The target is the DUF2513 domain-containing protein from Parasutterella, and the binder is a nanobody; residues are numbered sequentially along each chain.

Target sequence: MKMDWKIIRGLLEKFEDESISDYLSTVGALPDSVQLENFDTRENLKSEAKAQEKLIFGHLLLCLDGEFVEGLQIKTGTNFDYSYGLCSPRLTLRGHELLEKLKNRTVWEKVKSGAASLGVPLTVETISAIATKVINDL

Starting nanobody, the first parent: QVQLQESGGGLVQAGGSLRLSCAASGNIDSITLMGWYRQAPGKEREFVAGIEDIRTFYADSVKGRFTISRDNAKNTVYLQMNSLKPEDTAVYYCAASDDSAKKKYWGQGTQVTVSS

In silico complex, binder last:
């Protein structure tokens, strides 16, 4: 699984605005408007929705590993199915700090271009270092 | 009550790239899925790519070659098309889905032609 910082940002935002519980109750489902598609298209989109669900839970596990969120438990079944439990889900202080760097479009674009110029990968550490420099130059 | 304005189509040689844009305006708060469909001559309109919040969806025929993205500040969805093939030749339509109304809105279409 390849890390996607837009997914990380979106998930952290859902913890911040307290929408994560509602979001997870519908993850993996297709929008109702897809019912207007022909059978082959609907089946393709169902397969894609399952792949996206796996990607979302994979990123939630990364958010837990990084200690950016609390109040979420994820269980991987014997056949790689995910189940989850929520108990007062919230961002940690680390989660809030990361989100502030990802959330500001001007800062984030400069962080991406700065990392590319330096030839370094985007990690929590490089994002933090570059974002600090970008913010100081504002 | 949603208007979709496409741009970026054109003629390109096989192996080349194009970027399509679709700007949305009007009452867009209830729009859940935005994306692209295409229709080649004599064929049915088919799904290409879609974006819903942080999820992206791709038809098998374009996965790995096309990338959909959204700029929420501009209410604009982009389709970056790389490694284009002659079978990608079609009119590409932007679409926006309103789940509450169970209605789909369409752009006017933009021609993409990929020559051998």
């Amino acid at each position: 699984m390849k890390m996607d910082w837009k997914i990380i940002r979106g998930l952290l935002e859902k913890f911040e605005d307290e929408s994560i519980s509602d979001y997870l109750s519908t993850v993996g489902a297709l929008p109702d408007s897809v019912q207007l598609e022909n059978f082959d298209t609907r089946e393709n989109l169902k397969s894609e929705a399952k792949a996206q669900e796996k990607l979302i839970f994979g990123h939630l596990l990364l958010c837990l590993d990084g200690e950016f969120v609390e109040g979420l438990q994820i269980k991987t079944g014997t056949n790689f199915d995910y189940s989850y439990g929520l108990c007062s889900p919230r961002l940690t202080l680390r989660g809030h700090e990361l989100l502030e760097k990802l959330k500001n479009r001007t800062v984030w674009e400069k962080v991406k271009s700065g990392a590319a110029s330096l030839g370094v990968p985007l990690t929590v550490e490089t994002i933090s270092a570059i974002a600090t420099k970008v913010i100081n130059d504002l | 009550q949603v208007q979709l304005q496409e741009s970026g189509g054109g003629l390109v040689q096989a192996g080349g790239s194009l970027r399509l844009s679709c700007a949305a305006s009007g009452n867009i708060d209830s729009i859940t899925l935005m994306g692209w469909y295409r229709q080649a001559p004599g064929k049915e309109r088919e799904f290409v790519a879609g974006i819903e919040d942080i999820r992206t969806f791709y038809a098998d025929s374009v996965k790995g070659r096309f990338t959909i993205s959204r700029d929420n500040a501009k209410n604009t969805v982009y389709l970056q098309m790389n490694s284009l093939k002659p079978e990608d030749t079609a009119v590409y339509y932007c679409a926006a889905s309103d789940d509450s109304a169970k209605k789909k809105y369409w752009g006017q279409g933009t021609q993409v032609t990929v020559s051998s």

The structures and binding effects reported here all come from computation, not from measurement.

The likely effect of T56->I is that predicted binding gets weaker. T56 lies in CDR2, where its backbone hydrogen-bonds to Q52 on a target helix. With isoleucine, the model no longer places this residue reliably. The substitution trades a small polar side chain for a greasy one, which may suit this spot poorly, but the recorded contact belongs to the backbone, so the explanation is tentative. The parent stays as it is.

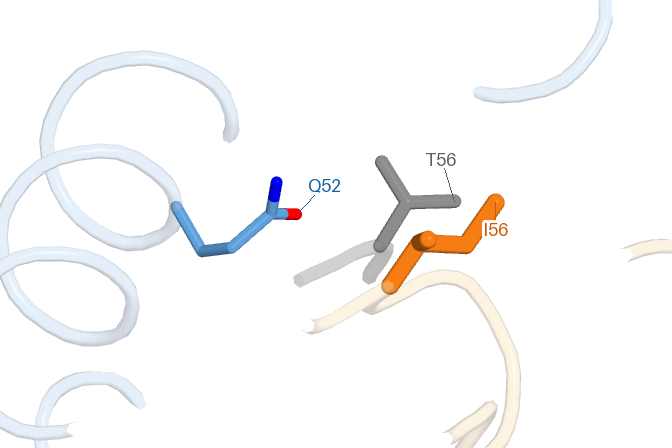
Close-up of T56->I beside target residue Q52, with the old side chain in gray, the new one in orange and the target in blue. In every panel, a dashed line is a polar contact in that particular model; the text counts only contacts that most of the models share.

For the binder carrying R55->L, the predicted association with the target is strongly disfavored relative to the parent. R55, also in CDR2, uses its side chain to hydrogen-bond to the backbone of A29 in a target loop, and it lies against Q52. Leucine cannot form hydrogen bonds through its side chain, and the variant has no dependable modelled placement. Loss of that polar contact probably contributes. R55 is retained.

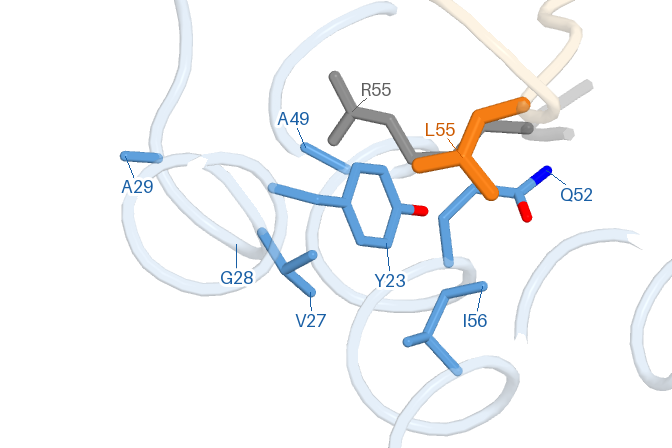
Close-up of R55->L, with target residues including A29, Q52 and I56.

F57->Y vs. the parent (predicted binding): a large advantage to the parent. The CDR2 residue F57 rests its ring on L45, E48 and A49 of the target. Tyrosine keeps the ring but adds a polar hydroxyl, and the model loses confidence in how the variant sits. A likely reason is that the hydroxyl is unwelcome in a contact that is partly nonpolar. The parent keeps phenylalanine.

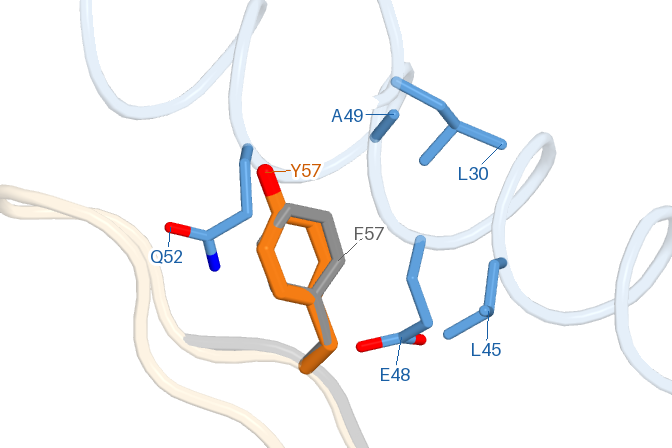
Close-up of F57->Y, laid onto the parent's pose, with target residues L30, L45, E48, A49 and Q52.

Relative to the parent, the combined substitutions I54->Y, Y58->N and A59->Y make the predicted interaction with the target much weaker. All three are in CDR2. In the parent, I54 packs against L11, Y23 and I56 of the target, the backbone of Y58 hydrogen-bonds to E48, and A59 comes only marginally near N44. None of the three new residues has a reliable modelled position. Putting a larger, more polar side chain at 54 may disturb the nonpolar contact, but the variant cannot separate the three effects. None is carried forward.

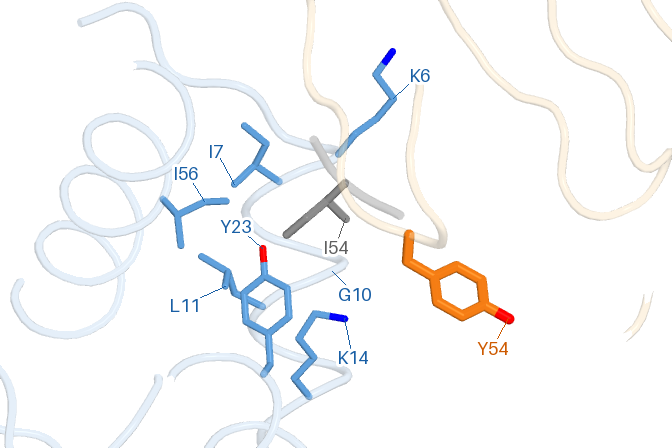
Close-up of I54->Y, laid onto the parent's pose, with target residues including I7, L11, K14, Y23 and I56.

The likely effect of D53->E is that predicted binding gets stronger. D53 in CDR2 forms a salt bridge with K14 on the target. Glutamate has the same charge on a longer side chain; it keeps that salt bridge, although it also comes close to the target's E13, which is negative too. Neighboring I54 now packs on I7 and K14 as well. The wider I54 contact may account for the gain despite the nearby like charge. E53 enters the parent.

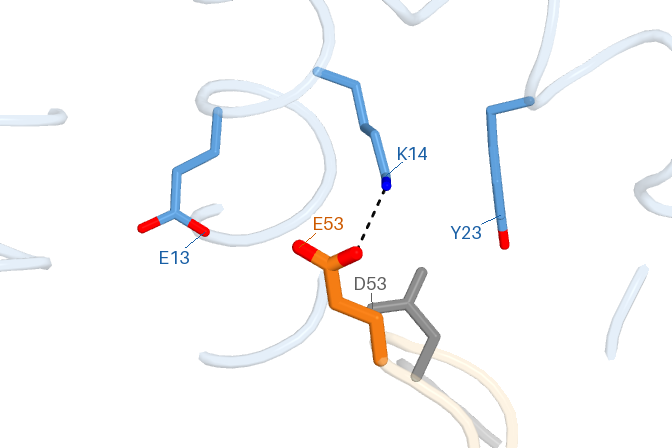
Close-up of D53->E, with target residues E13, K14 and Y23.

For the binder carrying D29->S, the predicted association with the target is disfavored relative to the parent. D29 is in CDR1 and has no steady contact with the target, and neither does the serine that replaces it. The one recorded loss is elsewhere: the hydrogen bond between the backbone of framework residue D60 and the target's N44. Why a change at 29 should affect it is not evident from the contacts. The parent retains D29.

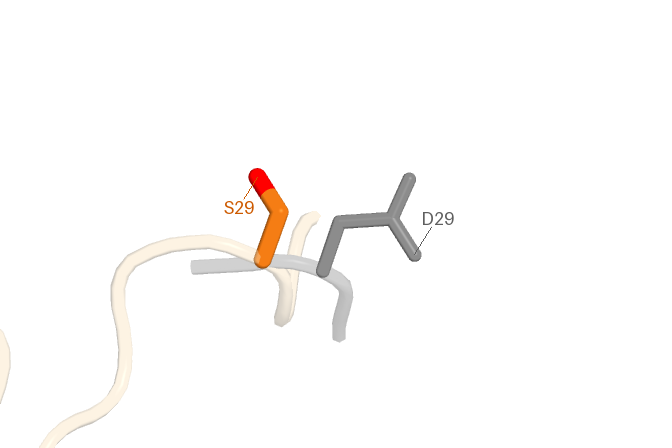
Close-up of D29->S, where no target residue is near enough to be drawn.

R55->I vs. the parent (predicted binding): a large advantage to the parent. In the current parent, the R55 side chain hydrogen-bonds to the backbone of both V27 and A29 on the target and lies against Q52. Isoleucine offers a nonpolar, branched side chain with no hydrogen-bonding group, and its placement is unreliable in the model. As with leucine, the missing polar contacts are a plausible cause. The arginine stays.

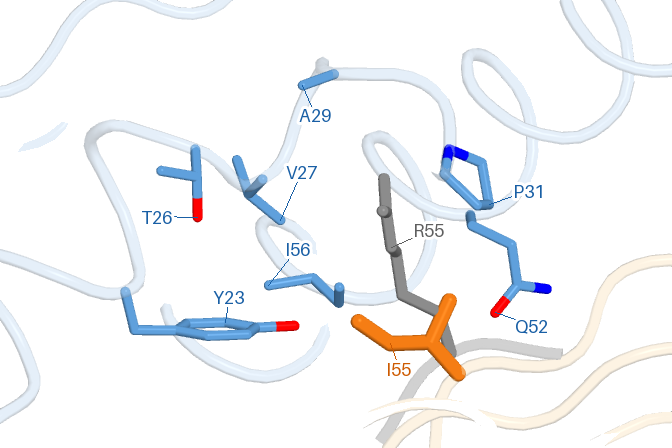
Close-up of R55->I, laid onto the parent's pose, with target residues including V27, A29, P31 and Q52.

Relative to the parent, I54->V makes the predicted interaction with the target much weaker. I54 now touches I7, G10, L11, K14, Y23 and I56, a largely nonpolar patch on the target's helices. Valine is equally nonpolar but one carbon shorter, and the model cannot place it with confidence. The result suggests that size matters here as well as greasiness. Isoleucine remains in the parent.

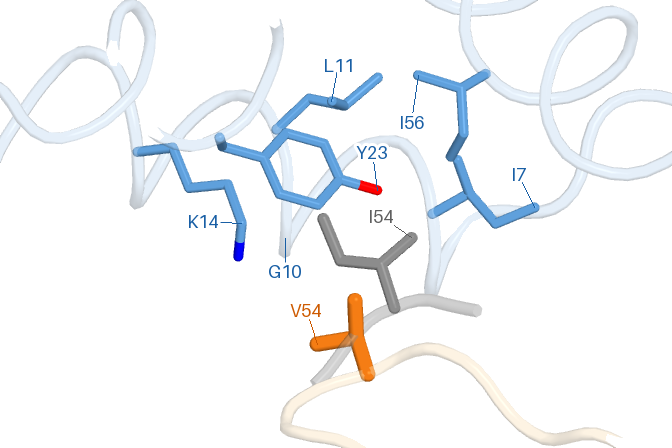
Close-up of I54->V, with target residues I7, G10, L11, K14, Y23 and I56.

The likely effect of combining I54->N, F57->W and Y58->N is that predicted binding gets much weaker. These CDR2 positions supply the I54 packing just described, contacts from F57 to P31 and A49, and backbone hydrogen bonds from Y58 to N44 and E48. The variant has no trustworthy arrangement for any of them. Asparagine is polar and a poor match for the nonpolar patch under I54, which may be part of the reason; the separate contributions remain unknown. The parent is unchanged.

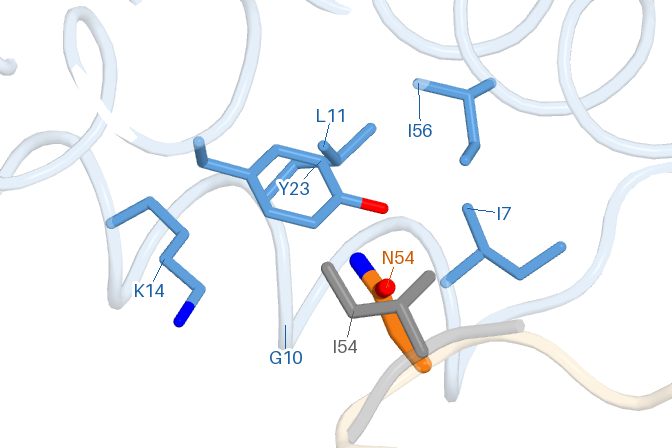
Close-up of I54->N, laid onto the parent's pose, with target residues I7, G10, L11, K14, Y23 and I56.

For the binder carrying T32->S, S97->F and D99->R, the predicted association with the target is favored over the parent. T32 in CDR1 and S97 in CDR3 have no steady contacts beforehand, while D99 in CDR3 sits near the target's D32, a like charge. Afterwards, F97 packs on D32, S33 and L36, R99 forms a salt bridge with D32, and S32 comes only marginally near D32. The binder's L33 loses its packing on P31. Replacing a repulsion with an attraction at 99 is a reasonable partial explanation, but the three substitutions are not tested separately. All three join the parent.

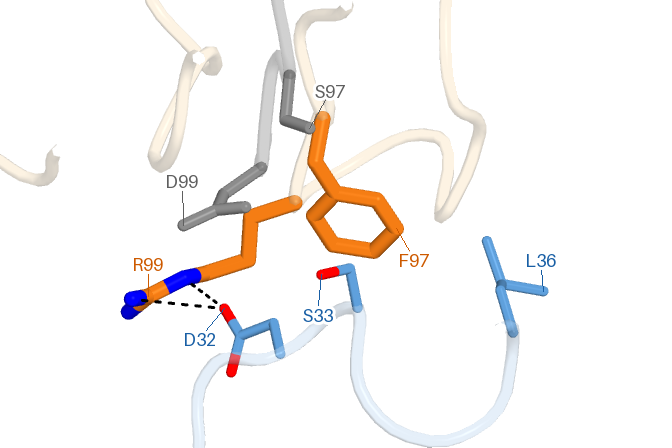
Close-up of S97->F and D99->R, with target residues D32, S33 and L36.

R55->F vs. the parent (predicted binding): a large advantage to the parent. The arginine again hydrogen-bonds to the backbone of V27 and A29 and lies against Q52. Phenylalanine is bulky and aromatic but cannot make those hydrogen bonds, and its modelled position is not dependable. Bulk alone does not appear to substitute for arginine's polar group. R55 is kept.

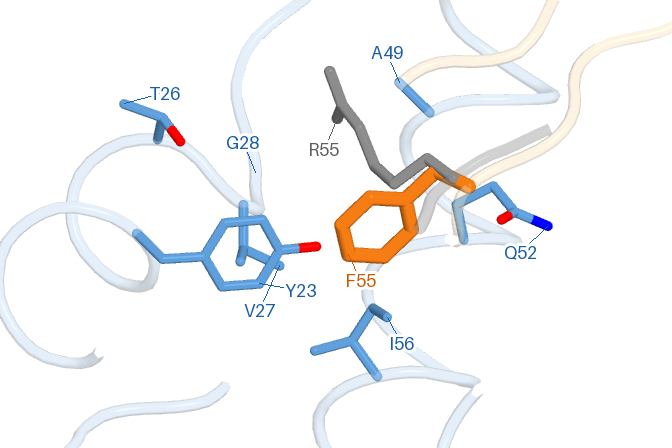
Close-up of R55->F, laid onto the parent's pose, with target residues including V27, G28, A49 and Q52.

Relative to the parent, I54->Y makes the predicted interaction with the target much weaker. This variant tests tyrosine at 54 without other substitutions. The isoleucine packs on I7, G10, L11, K14, Y23 and I56; the tyrosine has no confident placement against them. Its larger ring and polar hydroxyl probably fit this patch less well. The parent stays with I54.

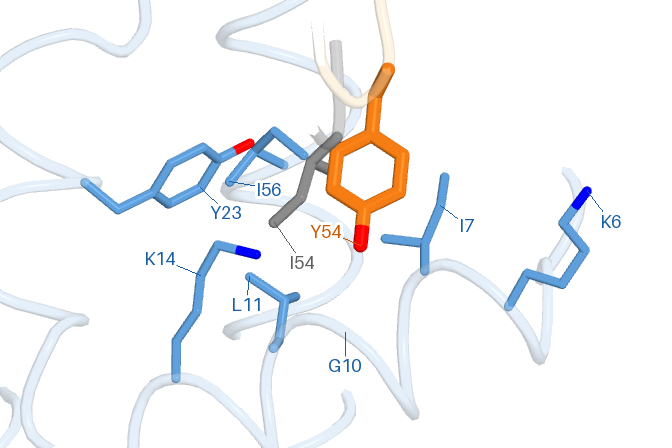
Close-up of I54->Y, with target residues including I7, L11, K14, Y23 and I56.

The likely effect of combining E52->M, F57->I and R99->W is that predicted binding gets much weaker. In CDR2, E52 is only marginally in contact with P31, while F57 packs on P31, L45, E48 and A49. In CDR3, R99 has its salt bridge with D32. All three replacements lack a reliable modelled position. Tryptophan carries no charge to pair with D32, and isoleucine has no aromatic ring, so either change could contribute; the variant does not show which does. None is adopted.

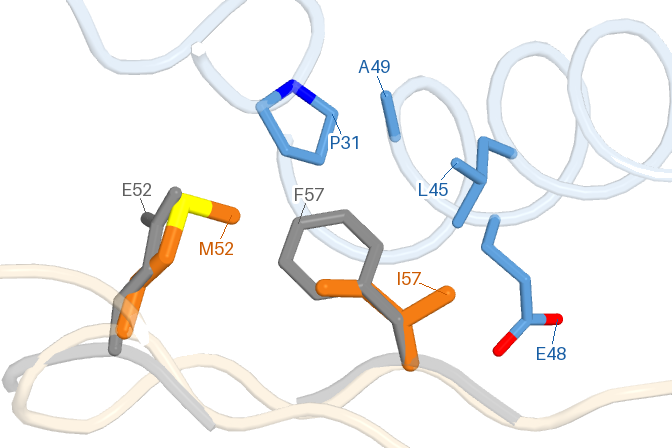
Close-up of E52->M and F57->I, laid onto the parent's pose, with target residues P31, L45, E48 and A49.

For the binder carrying T56->D, the predicted association with the target is disfavored relative to the parent. The backbone hydrogen bond from position 56 to Q52 survives, and the aspartate side chain adds another to Q52 and a salt bridge with K6. On contacts alone, this looks like an improvement, so the listed interactions do not explain the result. The parent keeps threonine.

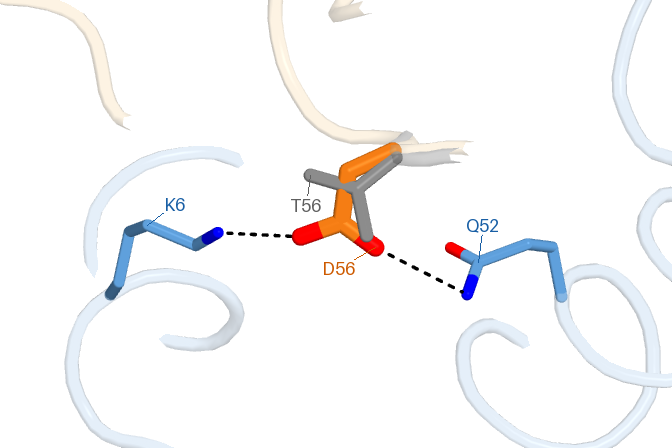
Close-up of T56->D, with target residues K6 and Q52.

K104->R vs. the parent (predicted binding): advantage to the variant. K104 in CDR3 packs on L36 and forms a salt bridge with E37 of the target. Arginine preserves both contacts and adds a side-chain hydrogen bond to the backbone of L36; S32 of the binder also gains a hydrogen bond to D32. Arginine has more hydrogen-bonding groups than lysine at the same charge, which may explain the gain. R104 becomes part of the parent.

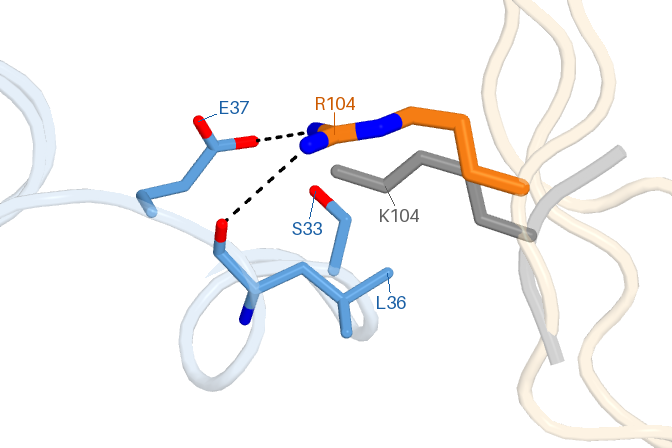
Close-up of K104->R, with target residues S33, L36 and E37.

Relative to the parent, the combined substitutions E53->D, I54->M and F97->E make the predicted interaction with the target much weaker. E53 bridges to K14, I54 covers its nonpolar patch, and F97 packs on D32, S33 and L36. The model gives no reliable position for any replacement. A glutamate at 97 would bring negative charge toward D32, a probable handicap, but the shares of the three changes cannot be separated. The parent is retained.

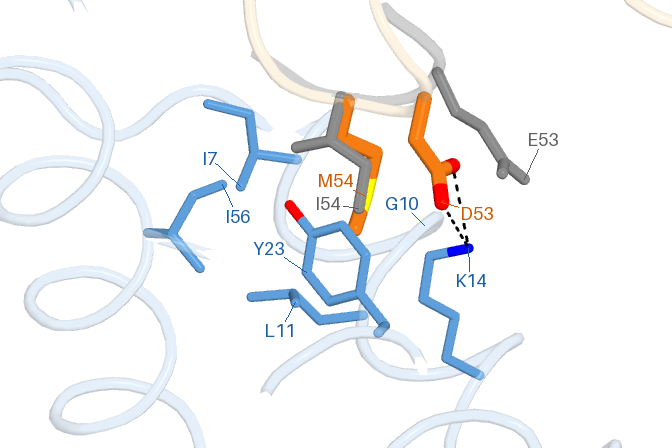
Close-up of E53->D and I54->M, with target residues I7, G10, L11, K14, Y23 and I56.

The likely effect of F57->L is that predicted binding gets much weaker. The phenylalanine packs on P31, L45, E48 and A49. Leucine is nonpolar too, but it is smaller and lacks the ring, and the model does not place it with confidence. The flat aromatic surface therefore seems to matter. F57 stays in the parent.

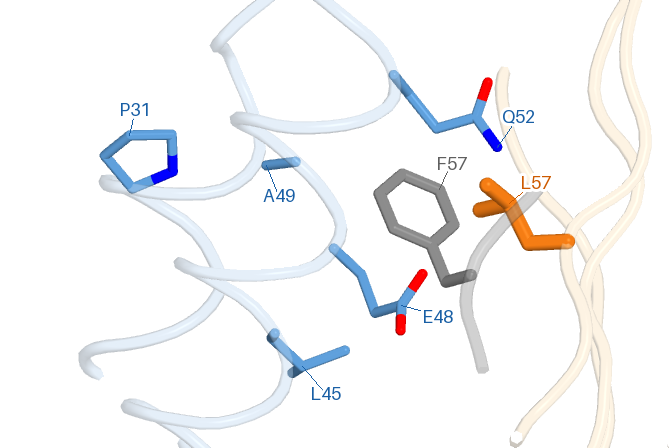
Close-up of F57->L, with target residues P31, L45, E48, A49 and Q52.

For the binder carrying S32->R, R55->Y and T56->N, the predicted association with the target is strongly disfavored relative to the parent. Here the whole binding pose shifts. S32 gives up its hydrogen bond to D32, and R32 only grazes Y23. Y55 hydrogen-bonds to E48 and packs on A51, Q52 and L55, but the arginine's hydrogen bond to the A29 backbone is gone. N56 loses the backbone bond to Q52. The binder's E44 and E52 gain contacts with N38 and Y23, respectively, while F47 loses T41 and F57 loses P31 and L45. The new contacts may not compensate for those lost, though no single substitution can be blamed. The parent is unchanged.

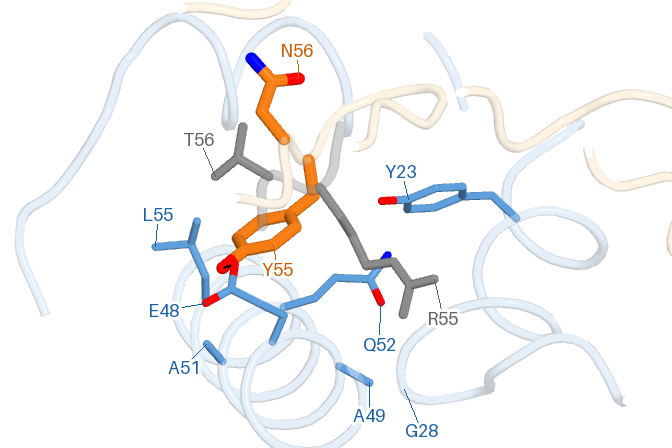
Close-up of R55->Y and T56->N, with target residues including G28, E48, A49, Q52 and L55.

The best design by prediction is therefore the parent carrying T32->S, D53->E, S97->F, D99->R and K104->R, and its computed advantage over the starting nanobody is large.

Final sequence: QVQLQESGGGLVQAGGSLRLSCAASGNIDSISLMGWYRQAPGKEREFVAGIEEIRTFYADSVKGRFTISRDNAKNTVYLQMNSLKPEDTAVYYCAAFDRSAKKRYWGQGTQVTVSS

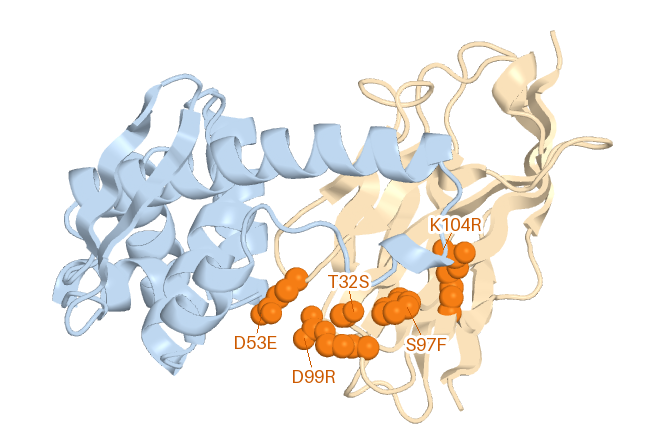
The whole final complex, with the target in pale blue, the binder in pale orange and the side chains that differ from the start shown as orange spheres.

The predictions favor a binder that anchors CDR2 on the target's helices and uses CDR3 to match charges along the neighboring loop. Position 54 calls for isoleucine: valine and tyrosine each fare much worse alone, and asparagine and methionine appear only in unsuccessful combinations. Position 57 favors phenylalanine, since adding a hydroxyl or removing the ring is costly; tryptophan and isoleucine there are tested only alongside other changes. Position 55 favors arginine, whose side chain reaches backbone groups in the target loop, and nonpolar replacements are strongly disfavored. Threonine is the best residue tried at 56, although the contacts do not say why, and the aspartate variant warns that extra polar contacts need not mean stronger predicted binding.

At 53, an acidic side chain pairs with K14, and the longer glutamate is preferred to aspartate. In CDR3, positive charge suits the acidic residues D32 and E37: arginine at 104 is favored over lysine, while arginine at 99 and phenylalanine at 97 arrive together with serine at 32, so their individual value remains open. Negative charge facing D32 is best avoided. Position 29 should stay aspartate even though it has no steady contact with the target, a reminder that a residue away from the interface can still affect the prediction.